# A nanobody against archaeal translation initiation factor 2 subunit beta

Let us begin with a threonine. It sits on a helix of our target, the beta subunit of archaeal translation initiation factor 2, and in the starting model all three CDRs of a nanobody, along with its framework, converged on it. Every structure and every gain or loss in binding here came from computation, and none was checked by experiment.

The target: MKFDYENLLKKAKNSLPKLSEKKERFEIPKAQGHVQGSKTIVTNFNQIVTILGREQQHLLKYLQRELATPASVDGPRLILNRKISSYLINLKIEQYVNTFVLCPDCKKPDTKLLKENKILFIKCMACGARHPVK

The starting nanobody: QVQLQESGGGLVQAGGSLRLSCAASGIINSSDVWAWYRQTPGKQRERIAIIVNEDQIYYVDSVKGRFTISRDDAKNTMYLQMNSLIPEDTAVYYCNLNTVRGNEKLQFWGRGTQVTVSS

Predicted starting complex, target first:
């Protein structure tokens, strides 16, 4: 079911001209994974933090708090010590991106977190804006 | 151990095109993340394109629509097709690979290739 259908969708999408031009919004990376026993394995965690340009521990601590579960890293994967739906994981990643990654002015993800005088700022490399993180 | 080597840089007239390649030696996983960076003198190196897979590609606005990143895992190679070049694209272009080995998150960098766009 999932394997063949997803592969066919990706092939069809790649065969079309890139007519789906990036919408005005940044496409937030989605968690991929599965439940294993009483735990949830996010298999692409390294890819997510790398795309977002953020520190692994910063996102890990955020997800641990927001999903109310101990969390740990295992290679490229994130291990959550509870059964948690992909929907909820992706909702919290979206909230993380909106809080720590997107520029409040231009909404682009080309940003860095900077700490100056104990205050955390988002610095946008696209528009030059600097904003304290709320 | 991974070593990255860029090629395809050079001198080109404004409006022209170049295709950069980055070949990796060593073991590359499909889960690894490739990126192109560039650096002009006196400025910090900036990430201009990143590719995880065919559905997860991102560009900075200054190159969007003109540059296309791609990867060929069978050849352990990443590409950057650069069209409609302008003098502001003049920089050293660096290949970057982000991978995990054991529990270590590692980055590898190429030596860079110069791209010069004349007016």
């Amino acid at each position: 079911m999932k394997f063949d259908y997803e592969n066919l969708l990706k092939k069809a999408k790649n065969s079309l001209p890139k007519l789906s031009e990036k919408k005005e919004r940044f496409e937030i990376p989605k968690a991929q994974g599965h439940v294993q026993g009483s735990k949830t394995i996010v298999t692409n965690f390294n890819q997510i933090v790398t795309i977002l340009g953020r520190e692994q521990q910063h996102l890990l601590k955020y997800l641990q708090r927001e999903l109310a579960t101990p969390a740990s890293v295992d290679g490229p994967r994130l291990i959550l010590n509870r059964k948690i739906s992909s929907y909820l994981i992706n909702l919290k990643i979206e909230q993380y991106v909106n809080t720590f990654v997107l520029c409040p002015d231009c909404k682009k993800p080309d940003t860095k977190l900077l700490k100056e005088n104990k205050i955390l700022f988002i610095k946008c490399m696209a528009c030059g804006a600097r904003h304290p993180v709320k | 151990q991974v070593q990255l080597q860029e090629s395809g840089g050079g001198l080109v007239q404004a409006g022209g095109s170049l295709r950069l390649s980055c070949a990796a030696s060593g073991i590359i996983n499909s889960s690894d993340v490739w990126a192109w960076y560039r650096q002009t003198p006196g400025k910090q190196r900036e990430r201009i394109a990143i590719i995880v897979n065919e559905d997860q590609i991102y560009y900075v606005d200054s190159v969007k629509g003109r540059f296309t990143i791609s990867r060929d895992d069978a050849k352990n190679t990443m590409y950057l097709q650069m069209n409609s070049l302008i003098p502001e694209d003049t920089a050293v272009y660096y290949c970057n690979l982000n991978t995990v080995r054991g529990n270590e998150k590692l980055q590898f960098w190429g030596r860079g290739t110069q791209v010069t766009v004349s007016s």

Numbering runs sequentially along each chain and follows no antibody scheme. Our threonine is target T50, with N46, Q47 and I51 beside it. Binder V33, I50 and N98 rested against it, K105 hydrogen-bonded to it, and framework R47 bonded to its backbone. Farther out, binder Y58 met target F26, and binder D61 formed a salt bridge with target K108. Each mutant was built on the best design so far and compared with it.

## CDR2 and CDR3 around the target helix

The first mutant combined I57V and V100I, and it was predicted to impair binding. Binder position 57 in CDR2 had no lasting contact either way. In CDR3, isoleucine met the same target residues as valine: N46, G75 and P76. The contacts did not explain the loss.

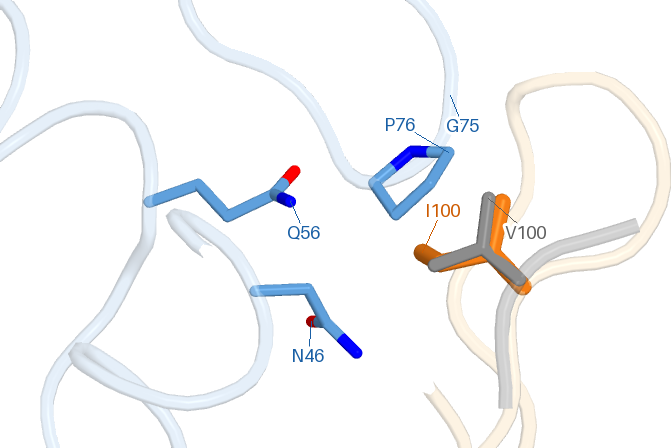
V100I near target N46, G75 and P76, with the old side chain in gray, the new one in orange and target residues in blue. Only one of the repeated predictions is pictured each time, with dashes for its possible hydrogen bonds; a bond that most other predictions lack is treated as absent in the text.

Y58I with N98Y was expected to hurt badly. The binder's Y58 had leaned on target F26 and its N98 on target T50, but the mutant could not be placed reliably. Losing a ring at the edge, or forcing one into the center, might each have been responsible.

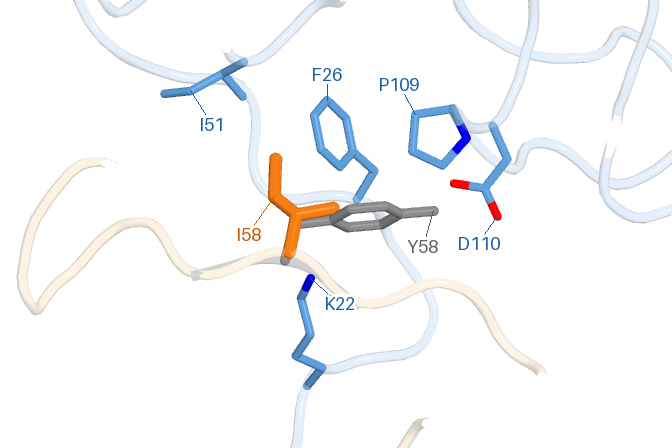
Y58I laid onto the earlier pose, near target F26, P109 and D110.

Pairing N98Y with V100S was predicted to destabilize the complex severely. Again no dependable binding geometry emerged. Tyrosine may have been too bulky beside target T50, although serine also gave up the nonpolar surface that valine had offered target G75 and P76.

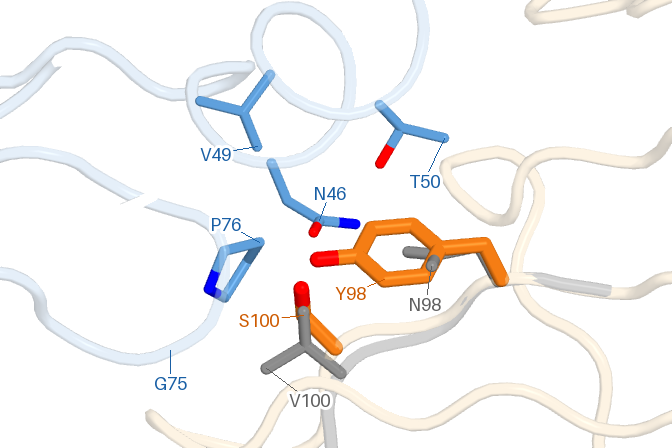
N98Y and V100S laid onto the earlier pose, near target N46, T50, G75 and P76.

Q56F, on its own, was predicted to improve binding. The binder's glutamine in CDR2 had only grazed target P29, Q47 and I51, whereas phenylalanine settled against P29 and I51. Proline and isoleucine make a nonpolar patch, which the ring plausibly covered better. This became the best design so far.

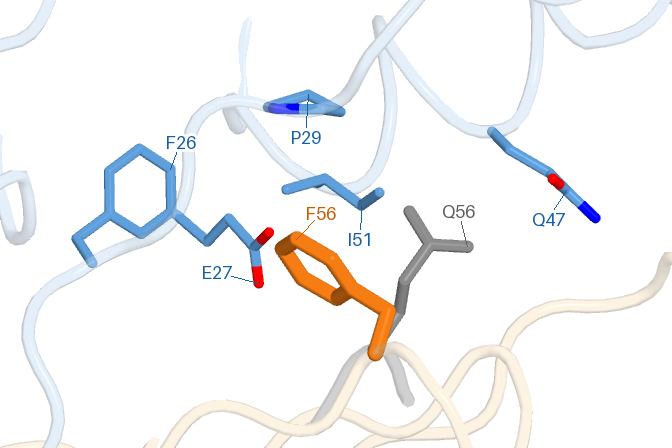
Q56F with target P29, Q47 and I51.

Next came I50Q with I57K, expected to hurt a great deal. Binder I50 had lain against target T50 and I51, while I57 had no regular partner. The mutant's placement was uncertain, so we can only suspect the cost of burying a polar amide against the helix.

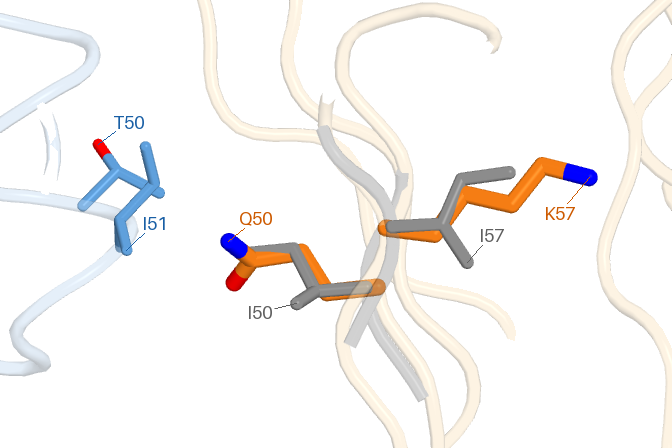
I50Q and I57K laid onto the earlier pose, with target T50 and I51.

## The helix and its neighboring loops

Y58R and K105R together were predicted to destabilize the complex. Binder Y58 had by now been touching target F26, P109 and D110, with a hydrogen bond to D110. Arginine exchanged all that for a salt bridge to target E27, and binder D61 lost its packing against target K108. In CDR3, R105 kept the lysine's hydrogen bonds to target N46 and T50 and added contact with N46 and Q56. The new salt bridge apparently did not repay the losses.

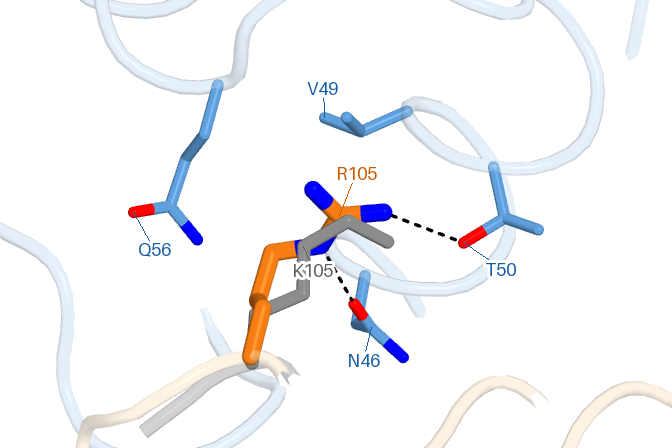
K105R with target N46, V49, T50 and Q56.

The single mutation F56E was predicted to impair binding sharply. Where the ring had covered target P29 and I51, glutamate merely brushed Q47 and I51. The binder shifted, and its Y58 let go of target P109 and D110. A negative charge probably suited this nonpolar patch poorly, especially with target E27 nearby.

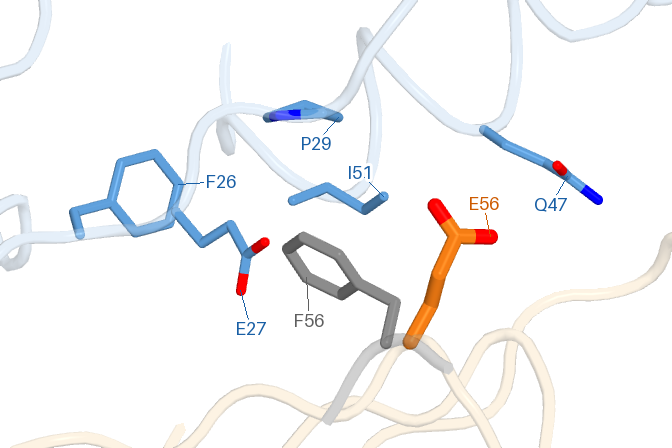
F56E with target E27, P29, Q47 and I51.

V52A with K105R left predicted binding essentially unchanged. Shortening binder V52 in CDR2 gave up target Q47 but kept I51. R105 retained the hydrogen bonds to target N46 and T50 and reached target Q56. Either both mutations mattered little or they offset each other, and neither was kept.

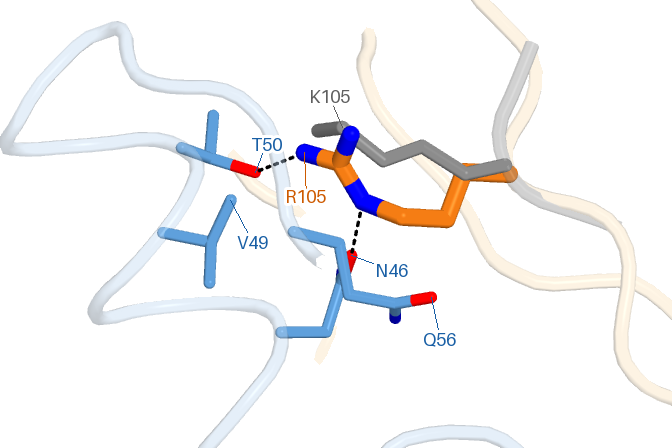
K105R beside target N46, T50 and Q56.

I50L with K105R was predicted to stabilize the complex. Binder L50 touched target I51, where isoleucine had touched both T50 and I51. R105 kept its hydrogen bonds and lay along target N46, V49 and Q56. Leucine's different branching or arginine's longer reach could have helped, and this comparison could not separate them. Both joined F56 in the best design so far.

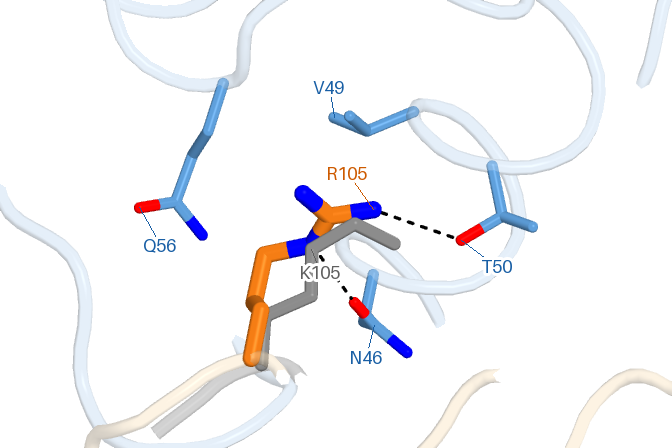
K105R among target N46, V49, T50 and Q56.

S31T with Y58F was expected to hurt. Binder position 31, in CDR1, bonded to target Q47 through its backbone, and threonine preserved that. Binder F58 still met target F26 and P109, but without a hydroxyl it lost the hydrogen bond to D110. That was the likelier cause, though it was not isolated.

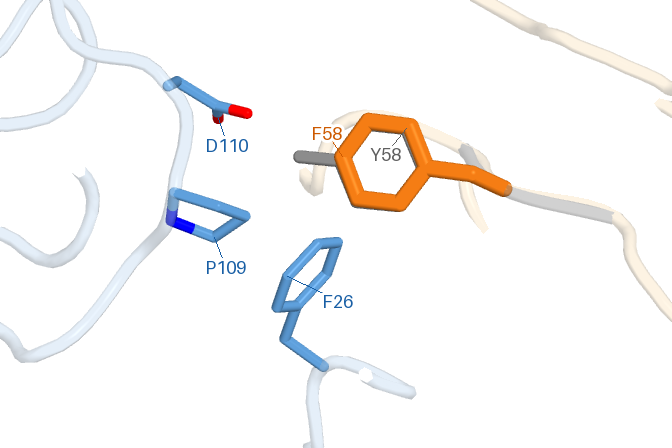
Y58F near target F26, P109 and D110, with the old binder laid onto the new pose.

## The helix face and the glycine-proline loop

For L50Q with N103L, the prediction was severely impaired binding. Binder L50 had contacted target I51, and N103 in CDR3 had hydrogen-bonded to the backbone of target G75. No trustworthy arrangement was found for the mutant. It put a polar group at a nonpolar contact and a nonpolar group at a polar one, and either could have been costly.

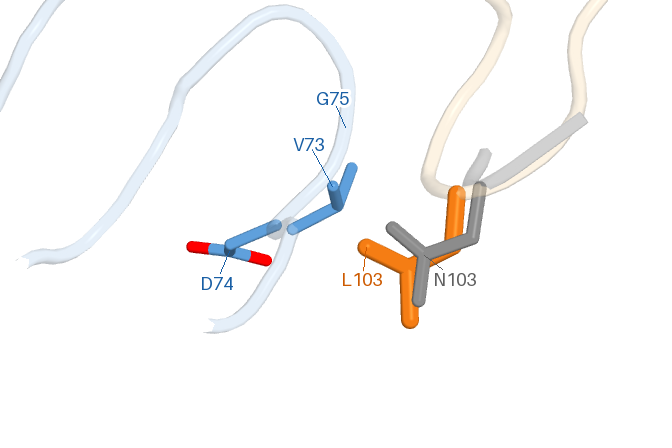
N103L laid onto the earlier pose, beside target V73, D74 and G75.

F56D with N103Q was expected to hurt heavily. Binder F56 had been resting on target E27, P29 and I51, and this mutant also lacked a reliable placement. Aspartate may have repeated glutamate's trouble, while glutamine's extra carbon may have carried the amide past target G75.

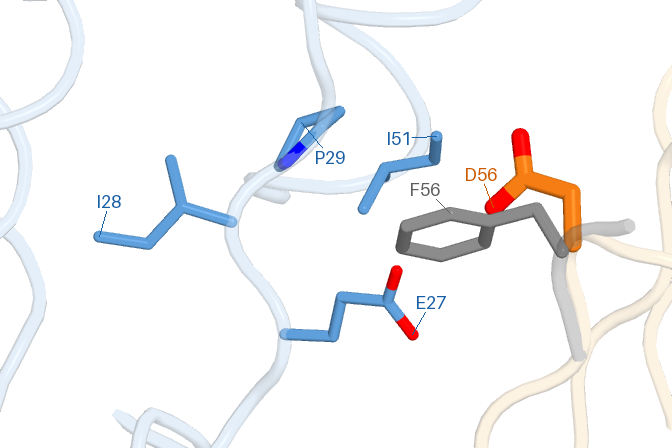
F56D laid onto the earlier pose, with target E27, P29 and I51.

N98S alone was predicted to destabilize the complex greatly. Serine still touched target T50, as the binder's asparagine had, so the contacts did not account for so large an effect. Taken with the tyrosine mutants, it suggested that this spot needed asparagine's particular size and polar groups.

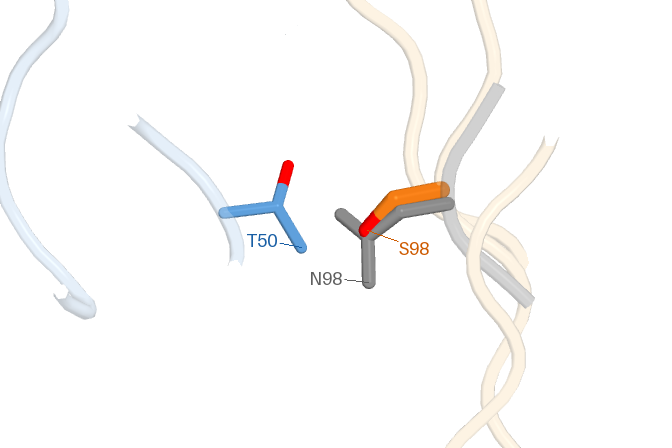
N98S next to target T50.

S31E with G102T was predicted to impair binding. Binder E31 kept the backbone bond to target Q47, and T102 skimmed target P76 and R77 where glycine had skimmed G75. The whole binder moved: its V52 lost target Q47, and its V100 lost N46 and G75. Binder T99 and L106 gained contact with target N46, but binder D61 came close to the like-charged target D110. The rearrangement seemed a poor trade, whichever mutation drove it.

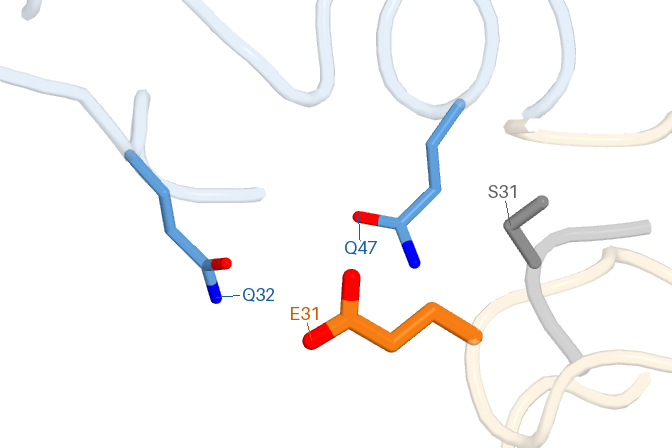
S31E with target Q32 and Q47.

## Both sides of the central threonine

L50M with V52T was expected to hurt. Binder M50 still reached target I51, and T52 still met Q47 and I51, so the partners offered no explanation. Methionine's flexibility, or threonine's hydroxyl against a nonpolar neighbor, may have carried a cost.

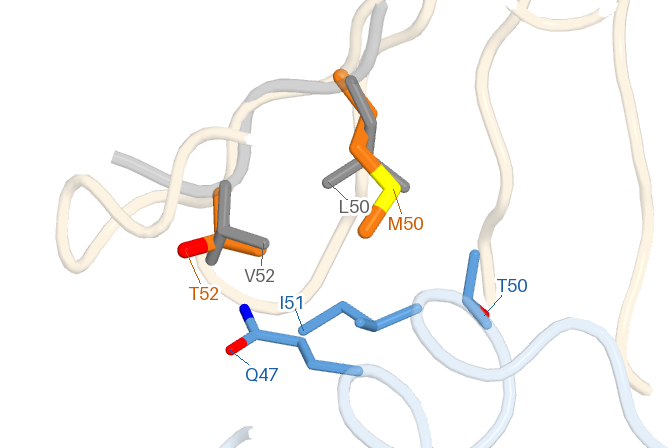
L50M and V52T with target Q47, T50 and I51.

The reversion R105K was expected neither to help nor to hurt appreciably. Lysine kept the hydrogen bonds to target N46 and T50 while giving up arginine's packing along N46, V49 and Q56. That packing apparently added little, which pointed to I50L as the main source of the earlier paired gain. R105 stayed in the binder.

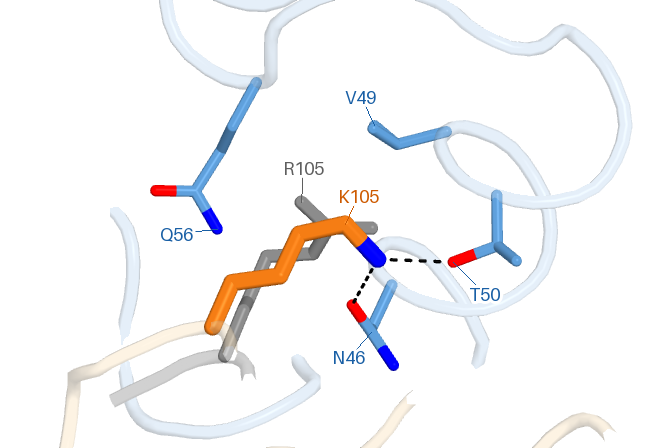
R105K with target N46, V49, T50 and Q56.

F56T with E104R was predicted to improve binding. Threonine only grazed target I51, abandoning the ring's contacts with E27 and P29, and binder position 104 had no persistent partner before or after. The binder shifted, however. Its L50 gained target T50, and its Y58 left target P109 and D110 to lie against E27 and bond to that residue's backbone. The new seating or the charge reversal may have helped, and neither mutation could be credited alone. Both entered the best design so far.

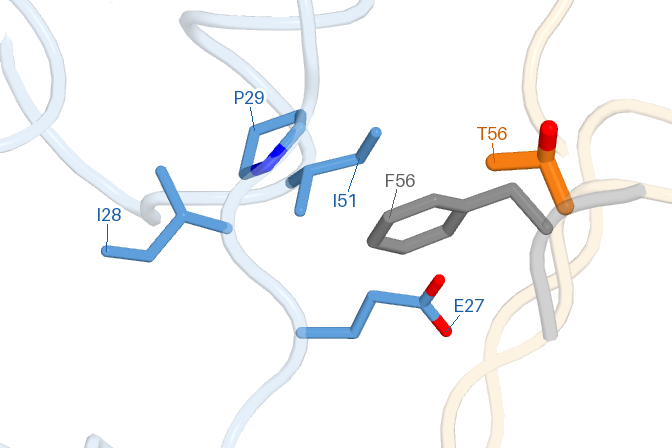
F56T with target E27, P29 and I51.

L50I with N103G was predicted to destabilize the complex markedly. Binder I50 met target T50 and I51 just as leucine had, but G103 lost the hydrogen bond to target G75, and the binder moved. Removing that anchor was a plausible cause, though the return to isoleucine may have contributed.

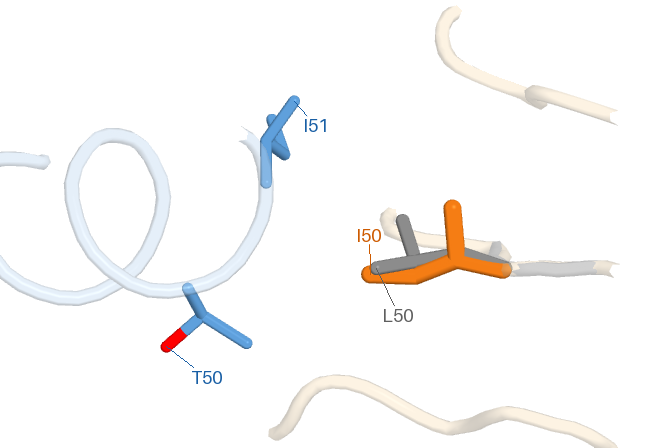
L50I with target T50 and I51, the old binder laid onto the new pose.

## What this target wants

The best design overall carried I50L, Q56T, E104R and K105R. Its interface was modelled with confidence, and it was predicted to bind far better than the starting nanobody.

Its sequence: QVQLQESGGGLVQAGGSLRLSCAASGIINSSDVWAWYRQTPGKQRERIALIVNEDTIYYVDSVKGRFTISRDDAKNTMYLQMNSLIPEDTAVYYCNLNTVRGNRRLQFWGRGTQVTVSS

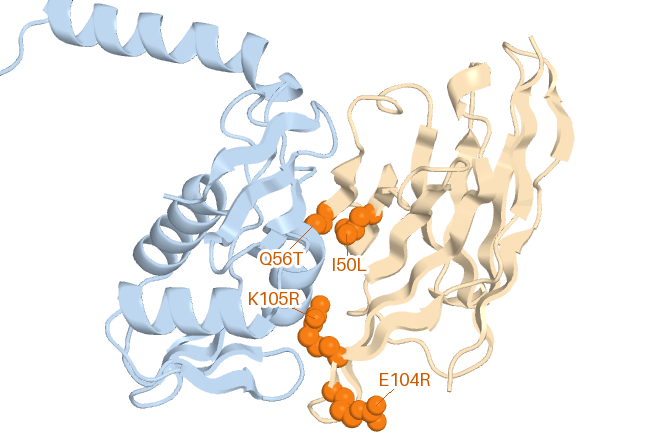
The final complex, with the target in pale blue, the binder in pale orange and side chains that differ from the start as orange spheres.

The predictions favored a mix of nonpolar packing and hydrogen bonds around target N46, Q47, T50 and I51. At binder position 50 they favored leucine, and mutants carrying glutamine there fared very poorly. At 98 they favored asparagine, which in the final model bonded to target N46 and T50. At 105, lysine or arginine could supply hydrogen bonds to the same pair. Binder S31, V33 and R47 also held this helix, while framework Q44 and D61 engaged target K112 and K108, though of these only S31 was varied.

Toward the loops, the predictions favored binder V100 against target G75 and P76, N103 bonding to the G75 backbone, and Y58 offering both a ring and a hydroxyl near target F26 and E27. Those preferences came from paired mutations and were less certain. Binder position 56 accepted phenylalanine or, alongside R104, threonine, so a ring was not required.

What the predictions argued against was an acid at binder position 56, a polar amide at 50, a much larger or smaller side chain at 98, and the loss of asparagine at 103.